# A minibinder for GTP cyclohydrolase 1

A histidine on one of the target's helices marks this site, lying among hydrophobic side chains between the arginine-bearing N-terminal helix and a stretch of strand. The target is GTP cyclohydrolase 1 from Novispirillaceae, and the binder is a helical protein of 63 residues. All structures here are predictions, and every gain or loss in binding is computed from them rather than measured.

Target sequence: MNAEDSMSIRSRAMAALIRATGDDPARLGLTGTPERAARAHAELFDGYDINPQALLAKAMEPADGYAGLVLVRGIRLYSHCEHHMLPMEGLVHVGYLPDSHLLGLSKVARAIEVLTRQLQGQERLTREIADIIEKVAHPKGVAVAVVARHHCITERGVRQTDSDTVTVVTRGTLDSNPGLRRDFLGLCGLAG

Starting binder: MDYWDKLLNDPNYTEKEKELIRAYREEVKDIEEEYKEKYGDSKKLIPILLFFLVDFIRELRSR

Here is the predicted structure of the unmutated complex.
């Protein structure tokens, strides 16, 4: 879908919603609303147009013998659940044990942002982050933790709005070595 | 596998909200038909249409 069609479709969708409520998208006060809503939506979901693997691959540097854990923690998560299209928000923590290359820290955060600017499942998001790091940097190990609250109105009772869900994927040495896995979780504030 | 039927059968929406869903589905029919003719299917369109609806219902519930 080209950019002009995408923007036109978003604007028409908002105009259709206004009509469905019984109001008039052509009345004063609403004439600019469809276009403003279209731009806002396009910004929320621009991750579909970017290849996160290619983005990440552009910023690799030689590790030059560094073999310790690299941890990028507390990357802000704002995404939307693919099941109900409601927000899910929280934090992403990513660690890896480099082999031959280090990843640019800003590109790691950017690649994760690309994935979160799509409709997502929390478990799939966690796996996809691990997958792109493995495919691009071929590290000795990867660990990804996602901590998110879901705005699902079907959660148990109204008093359950503060619960969060934790998903963790570990690969390679970060999976096979319990001490390293525990250290990763501890540095993320998840091991208590 | 109709996404509209999935929403209309979701017990978390009230009957008043389902009336809005039905009205919106009718209002976007031409958009769906045009998209399908141009692009072959509506898989990439449906999330766009549904986001505006779901976001609006969420705003109504927060009042």
């Amino acid at each position: 879908m080209n950019a002009e069609d995408s923007m036109s479709i978003r604007s028409r969708a908002m105009a259709a919603l206004i009509r469905a409520t019984g109001d008039d998208p052509a009345r004063l006060g609403l004439t600019g609303t469809p276009e403003r809503a279209a731009r806002a939506h396009a910004e929320l979901f621009d991750g579909y147009d970017i290849n996160p693997q290619a983005l990440l691959a552009k910023a690799m540097e030689p590790a030059d013998g560094y073999a310790g854990l690299v941890l990028v923690r507390g990357i802000r998560l704002y995404s939307h659940c693919e099941h109900h299209m409601l927000p899910m928000e929280g934090l992403v923590h990513v660690g890896y044990l480099p082999d031959s290359h280090l990843l640019g820290l800003s590109k790691v955060a950017r690649a994760i942002e690309v994935l979160t600017r799509q409709l997502q499942g929390q478990e799939r998001l966690t796996r996809e982050i691990a997958d792109i790091i493995e495919k691009v940097a071929h590290p000795k190990g990867v660990a990804v933790a996602v901590v998110a609250r879901h705005h699902c109105i079907t959660e148990r009772g109204v008093r359950q709005t503060d619960s969060d869900t934790v998903t963790v994927v570990t690969r390679g040495t970060l999976d096979s070595n319990p001490g390293l896995r525990r250290d990763f979780l501890g540095l993320c504030g998840l091991a208590g | 596998m109709d996404y509209w039927d999935k929403l209309l059968n979701d017990p978390n929406y009230t009957e008043k909200e389902k009336e809005l869903i039905r009205a919106y589905r009718e209002e976007v029919k031409d958009i769906e038909e045009e998209y399908k003719e141009k692009y072959g299917d509506s898989k990439k369109l449906i999330p766009i249409l549904l986001f505006f609806l779901v976001d609006f219902i969420r705003e109504l519930r927060s009042r």

The binder's second helix runs along the target's N-terminal helix, while its third faces that histidine, H41, and the strand at target M85 to P87. Each design changes the template, meaning the best binder so far. Changed residues always belong to the binder.

## F52Y and L53I

On the third helix, F52 sits against target R10, A13, M14, A37 and H41, while L53 only grazes target L17. With tyrosine and isoleucine in their places, the design is predicted to bind worse. I53 still just brushes L17, but Y52 loses A37, and binder I48 leaves H41. The added hydroxyl may fit this largely nonpolar pocket poorly.

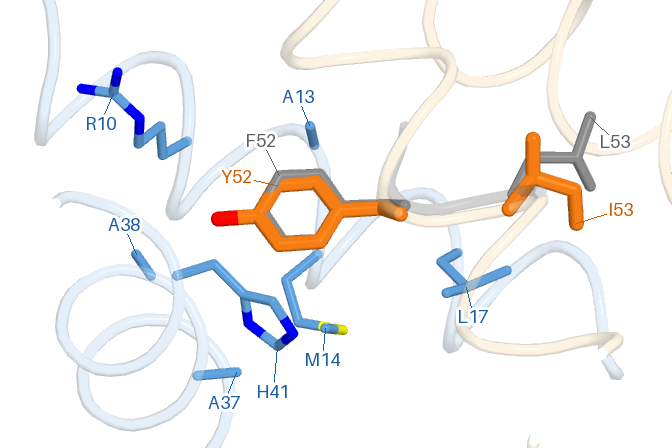
F52Y and L53I near target R10, A13, M14, L17, A37 and H41, with old side chains gray, new ones orange and target residues blue. In every panel, a dashed line is a polar contact in that particular model; the text follows the consensus of the predictions, so the two can differ.

## I31K and L45F

I31, on the second helix, rests on target I9 and R12, and L45, on the third, lightly meets I9. The modelled interface deteriorates sharply with lysine and phenylalanine here. No reliable placement emerges, so contacts cannot explain the loss, though a lysine beside R12 would plausibly be repelled.

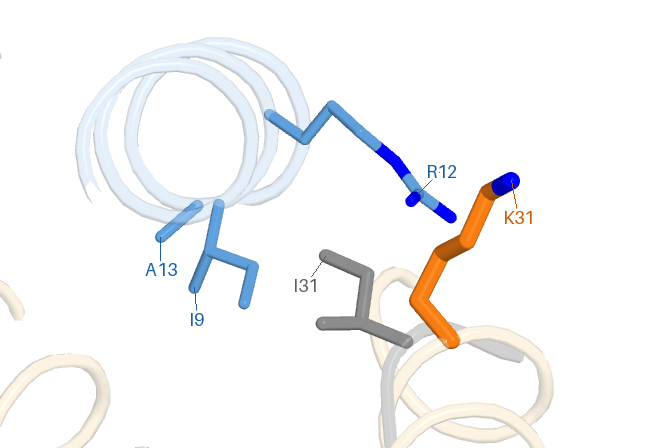
I31K laid onto the template's pose, beside target I9, R12 and A13.

## I31V and F51K

Valine shortens I31 at target I9 and R12. Lysine replaces F51, whose ring reaches from the third helix to target H41, L44, F45 and H80. The calculation strongly disfavors the pair and leaves the binder's position uncertain. Burying a charge in that aromatic pocket is a likely cost.

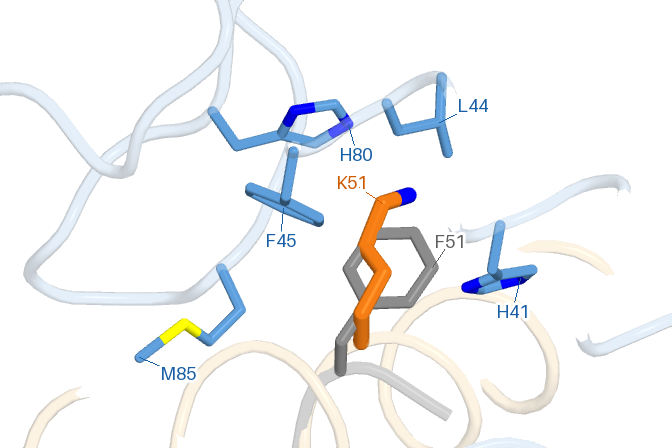
F51K with target H41, L44, F45, H80 and M85.

## Y24W and F51D

Y24, on the second helix, covers target A16, L17 and A20. It becomes tryptophan, while F51 by target H41 and F45 becomes aspartate. Predicted binding is far worse, with no dependable arrangement of the chains. Aspartate probably suits the pocket no better than lysine, although the larger ring at 24 could also interfere.

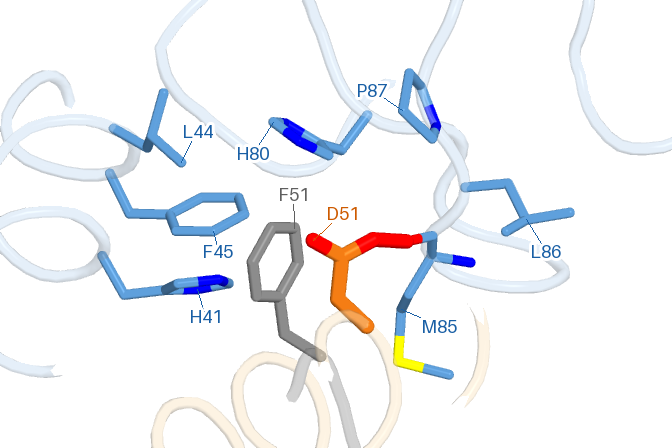
F51D with target H41, L44, F45, H80 and M85 to P87.

## D30E and I31L

These conservative changes affect D30, which forms a salt bridge with target R12, and its neighbor I31, against target I9 and R12. The modelled interface comes out about equal, so the template stays. E30 finds no lasting partner, while L31 keeps both contacts and adds target A13. The salt bridge may be dispensable, or the extra packing may offset its loss.

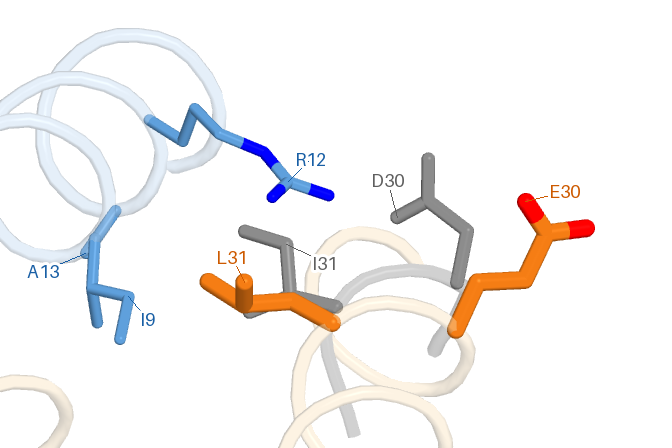
D30E and I31L beside target I9, R12 and A13.

## D30I and E34F

D30 and E34, a helical turn apart, both pair with target R12. Making them isoleucine and phenylalanine is heavily disfavored by the calculation, which cannot place the binder with confidence. The likely problem is that R12 loses both of its acidic partners at once.

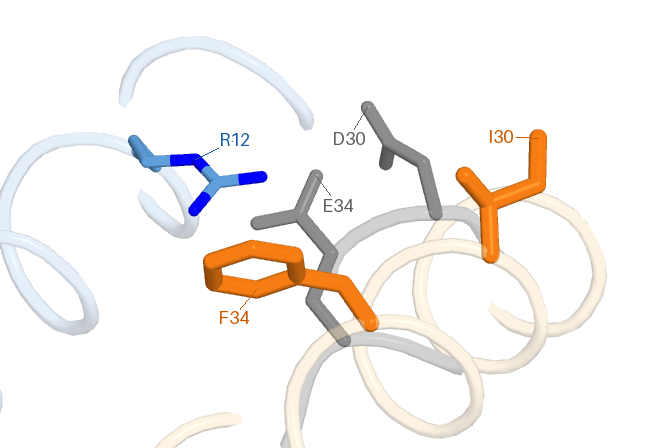
D30I and E34F laid onto the template's pose, beside target R12.

## F51L and F56L

Leucine replaces both F51, in the pocket at target H41, and F56, further along the third helix against target L17 and T21. The modelled interface deteriorates. L51 holds H41 and F45 but misses target L44 and H80, L56 loses T21, and the D30 salt bridge also goes. Leucine seems too small to cover what the rings did.

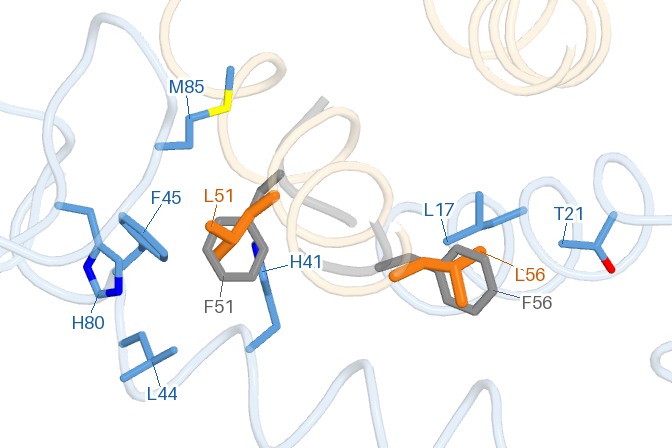
F51L and F56L with target L17, T21, H41, L44, F45 and H80.

## Y24G and D30L

Glycine removes the Y24 ring from target A16, L17 and A20, and leucine removes the D30 charge from target R12. This design is predicted to bind much worse, and its docking is unresolved. Glycine would leave a hydrophobic patch bare and may also loosen the helix.

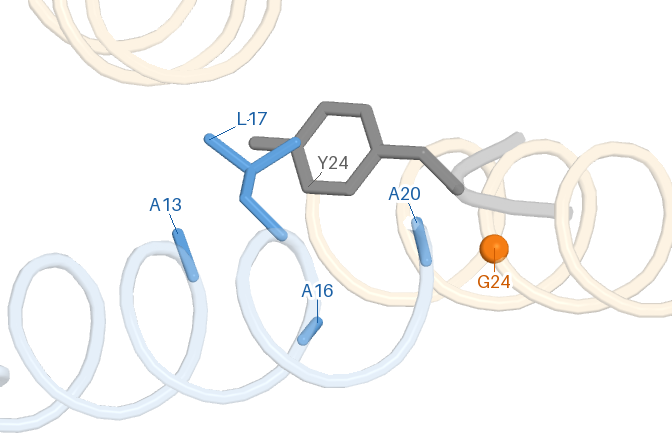
Y24G beside target A13, A16, L17 and A20.

## Y24N and I31F

Asparagine takes the place of Y24 over target A16, L17 and A20, and phenylalanine that of I31 at target I9 and R12. The calculation disfavors this by a wide margin and yields no trustworthy complex. Asparagine may be too small and polar, or phenylalanine too bulky between the helices.

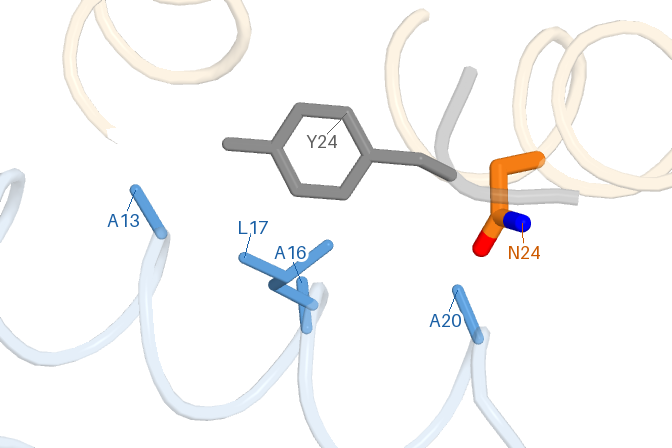
Y24N laid onto the template's pose, near target A13, A16, L17 and A20.

## Y24V and R58W

Y24, at target A16, L17 and A20, becomes valine. R58, which lies late in the third helix against target L86 and P87, becomes tryptophan. The modelled interface deteriorates severely, leaving no credible contacts to inspect. Valine has less reach than tyrosine and favors helices less, but tryptophan may share the blame.

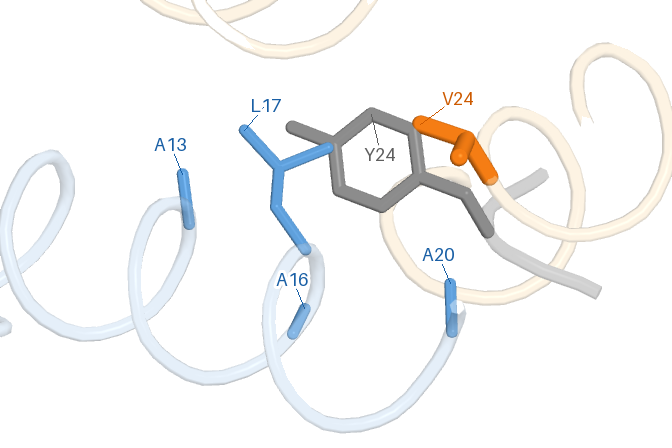
Y24V beside target A13, A16, L17 and A20.

## D55N and R58H

D55, on the third helix, has no consistent target partner, and R58 leans on target L86 and P87. With asparagine and histidine, the design is predicted to bind better and becomes the template. N55 hydrogen-bonds to the backbone of target M85. H58 keeps L86, gives up P87 and hydrogen-bonds to target H151. Binder F51 also reaches M85, although P47 slips from target L119.

The new hydrogen bonds probably anchor this end of the helix. An amide can donate to a backbone carbonyl where a carboxylate cannot, but neither change is tested alone.

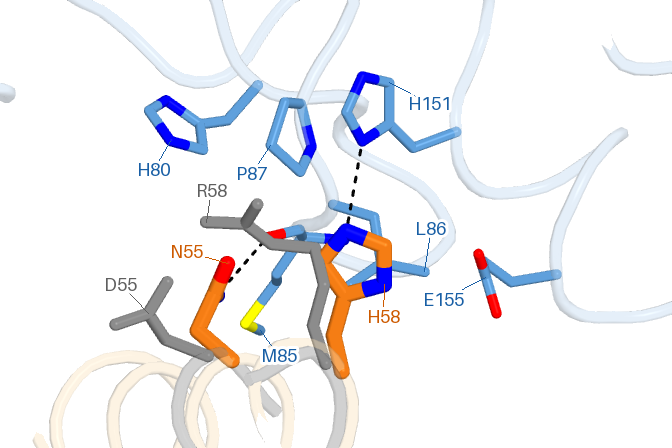
D55N and R58H with target M85, L86, P87, H151 and E155.

## A23V and I31P

On the second helix, A23 meets target A20, and I31 meets target I9 and R12. Valine and proline at these positions are strongly disfavored by the calculation, and the binder's placement becomes unreliable. Proline lacks the backbone hydrogen a helix needs and probably distorts this one.

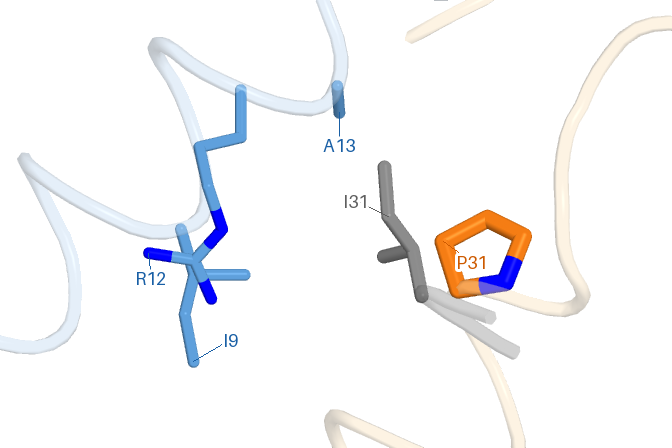
I31P beside target I9, R12 and A13.

## E27K and D30K

E27 lies across target A16 and A20 and forms a salt bridge with target R19, while D30 is the acid beside target R12. Turning both into lysine makes predicted binding far worse. No convincing complex forms, plausibly because positive charges now face both arginines.

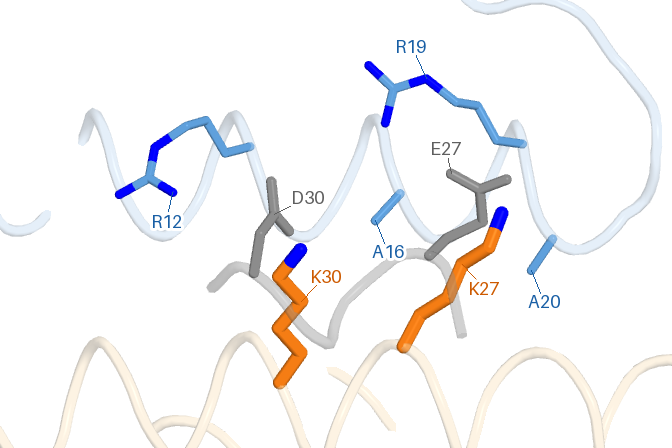
E27K and D30K with target R12, A16, R19 and A20.

## Y24F and K38L

Phenylalanine drops the hydroxyl of Y24, at target A16, L17 and A20. Leucine replaces K38, the second-helix partner of target D5. The modelled interface deteriorates. F24 keeps the tyrosine's contacts, whereas L38 makes no persistent ones and binder L45 leaves target I9. The lost salt bridge is the more visible cause, though the hydroxyl may matter too.

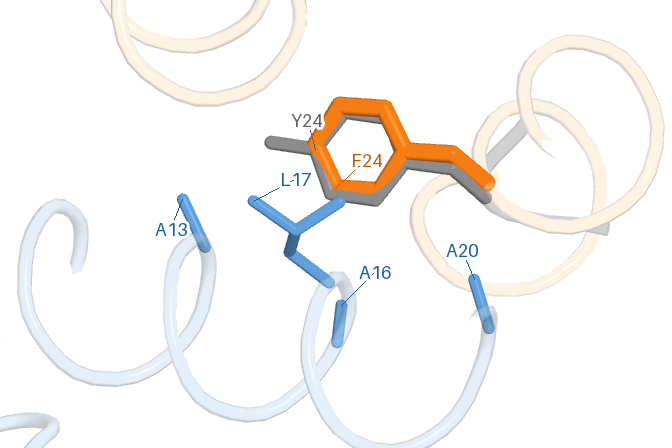
Y24F beside target A13, A16, L17 and A20.

## L20N and Y24Q

L20, against target A20 and T21, and Y24, against target A16, L17 and A20, form a hydrophobic stripe on the second helix. With asparagine and glutamine instead, the design is predicted to bind much worse and has no well-defined position. Polar amides are probably poor cover for this mostly nonpolar surface.

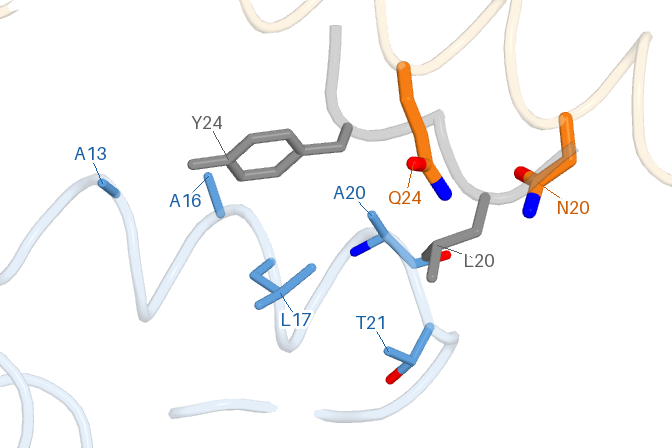
L20N and Y24Q laid onto the template's pose, near target A16, L17, A20 and T21.

## N12D and F51S

Binder N12, in a loop, skims target R156 and becomes aspartate. F51, now touching target M85 as well as H41, L44, F45 and H80, becomes serine. The calculation disfavors the result. D12 gains a salt bridge to R156 and S51 a hydrogen bond to H41, but these apparently cannot repay the ring's lost packing.

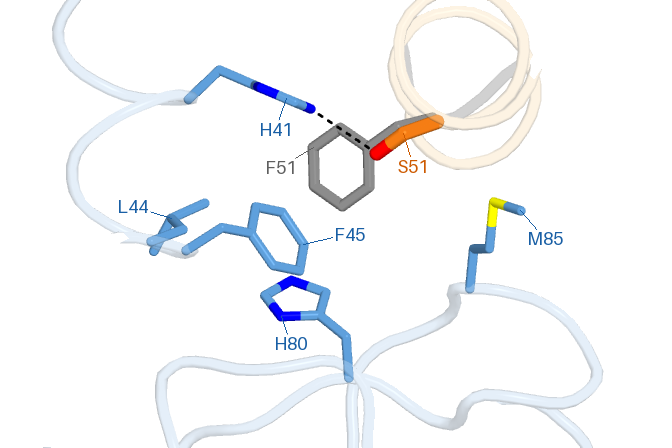
F51S with target H41, L44, F45, H80 and M85.

## Y39L and F51I

Y39, late in the second helix, touches target M1 and hydrogen-bonds to target D5. It becomes leucine, and F51 in the H41 pocket becomes isoleucine. Predicted binding is worse. I51 keeps the ring's partners except target L44. L39 keeps M1 but loses D5, as does binder K38. Looser pocket packing and the release of D5 may both contribute.

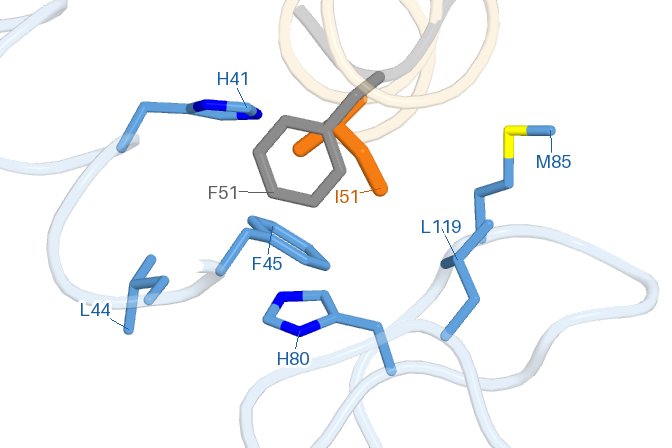
F51I with target H41, L44, F45, H80, M85 and L119.

## P47H and F56Y

P47, early in the third helix, makes only glancing contact with target M85, and F56 rests on target L17 and T21. With histidine and tyrosine, the modelled interface improves, and both changes are kept. H47 hydrogen-bonds to target H41 and nestles against F45, M85 and L119. Y56 keeps the same partners, and binder Y39 gains hydrogen bonds to target N2. The contacts point to H47 filling space that proline left open, though its effect is not isolated.

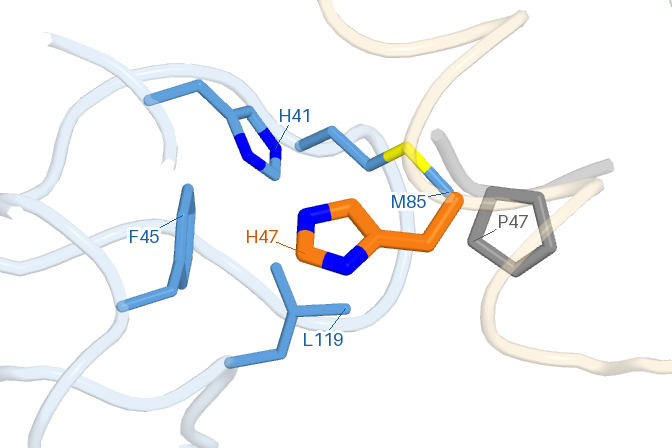
P47H with target H41, F45, M85 and L119.

## The resulting binder

The best design carries P47H, D55N, F56Y and R58H. It is predicted to bind far better than the starting binder, and its interface is modelled with confidence.

Final binder: MDYWDKLLNDPNYTEKEKELIRAYREEVKDIEEEYKEKYGDSKKLIHILLFFLVNYIHELRSR

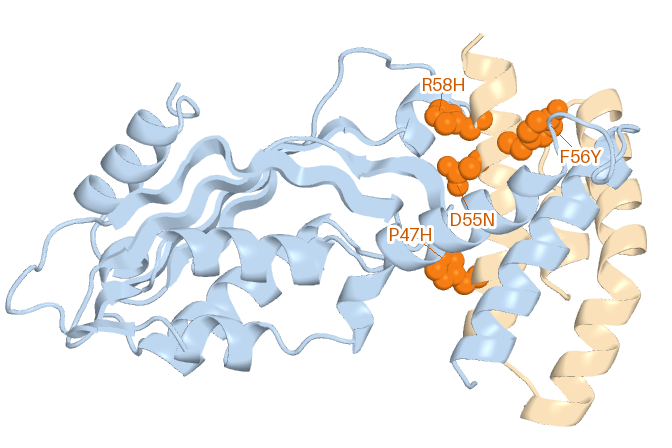
The final complex, with the target pale blue, the binder pale orange and side chains that differ from the start as orange spheres.

## What the target wants

On the third helix, the predictions favor phenylalanine at 51 against target H41, L44, F45 and H80, phenylalanine at 52 by target A13 and M14, and an aromatic ring at 56 over target L17 and T21. Around this core they favor hydrogen-bonding side chains: H47 to target H41, N55 to the target M85 backbone, and H58 to target H151 and E155.

On the second helix, they favor hydrophobic cover from L20, Y24 and isoleucine or leucine at 31. E27 and E34 complement target R19 and R12, and K38 and Y39 hold target D5. The salt bridge from D30 appears less important and is absent from the final model.

The calculation disfavors designs with charged or smaller side chains at 51, small or polar nonaromatic ones at 24, lysines facing the target's arginines, or proline in the middle of the second helix. Because every change is tested with a partner, these preferences for individual positions remain inferences.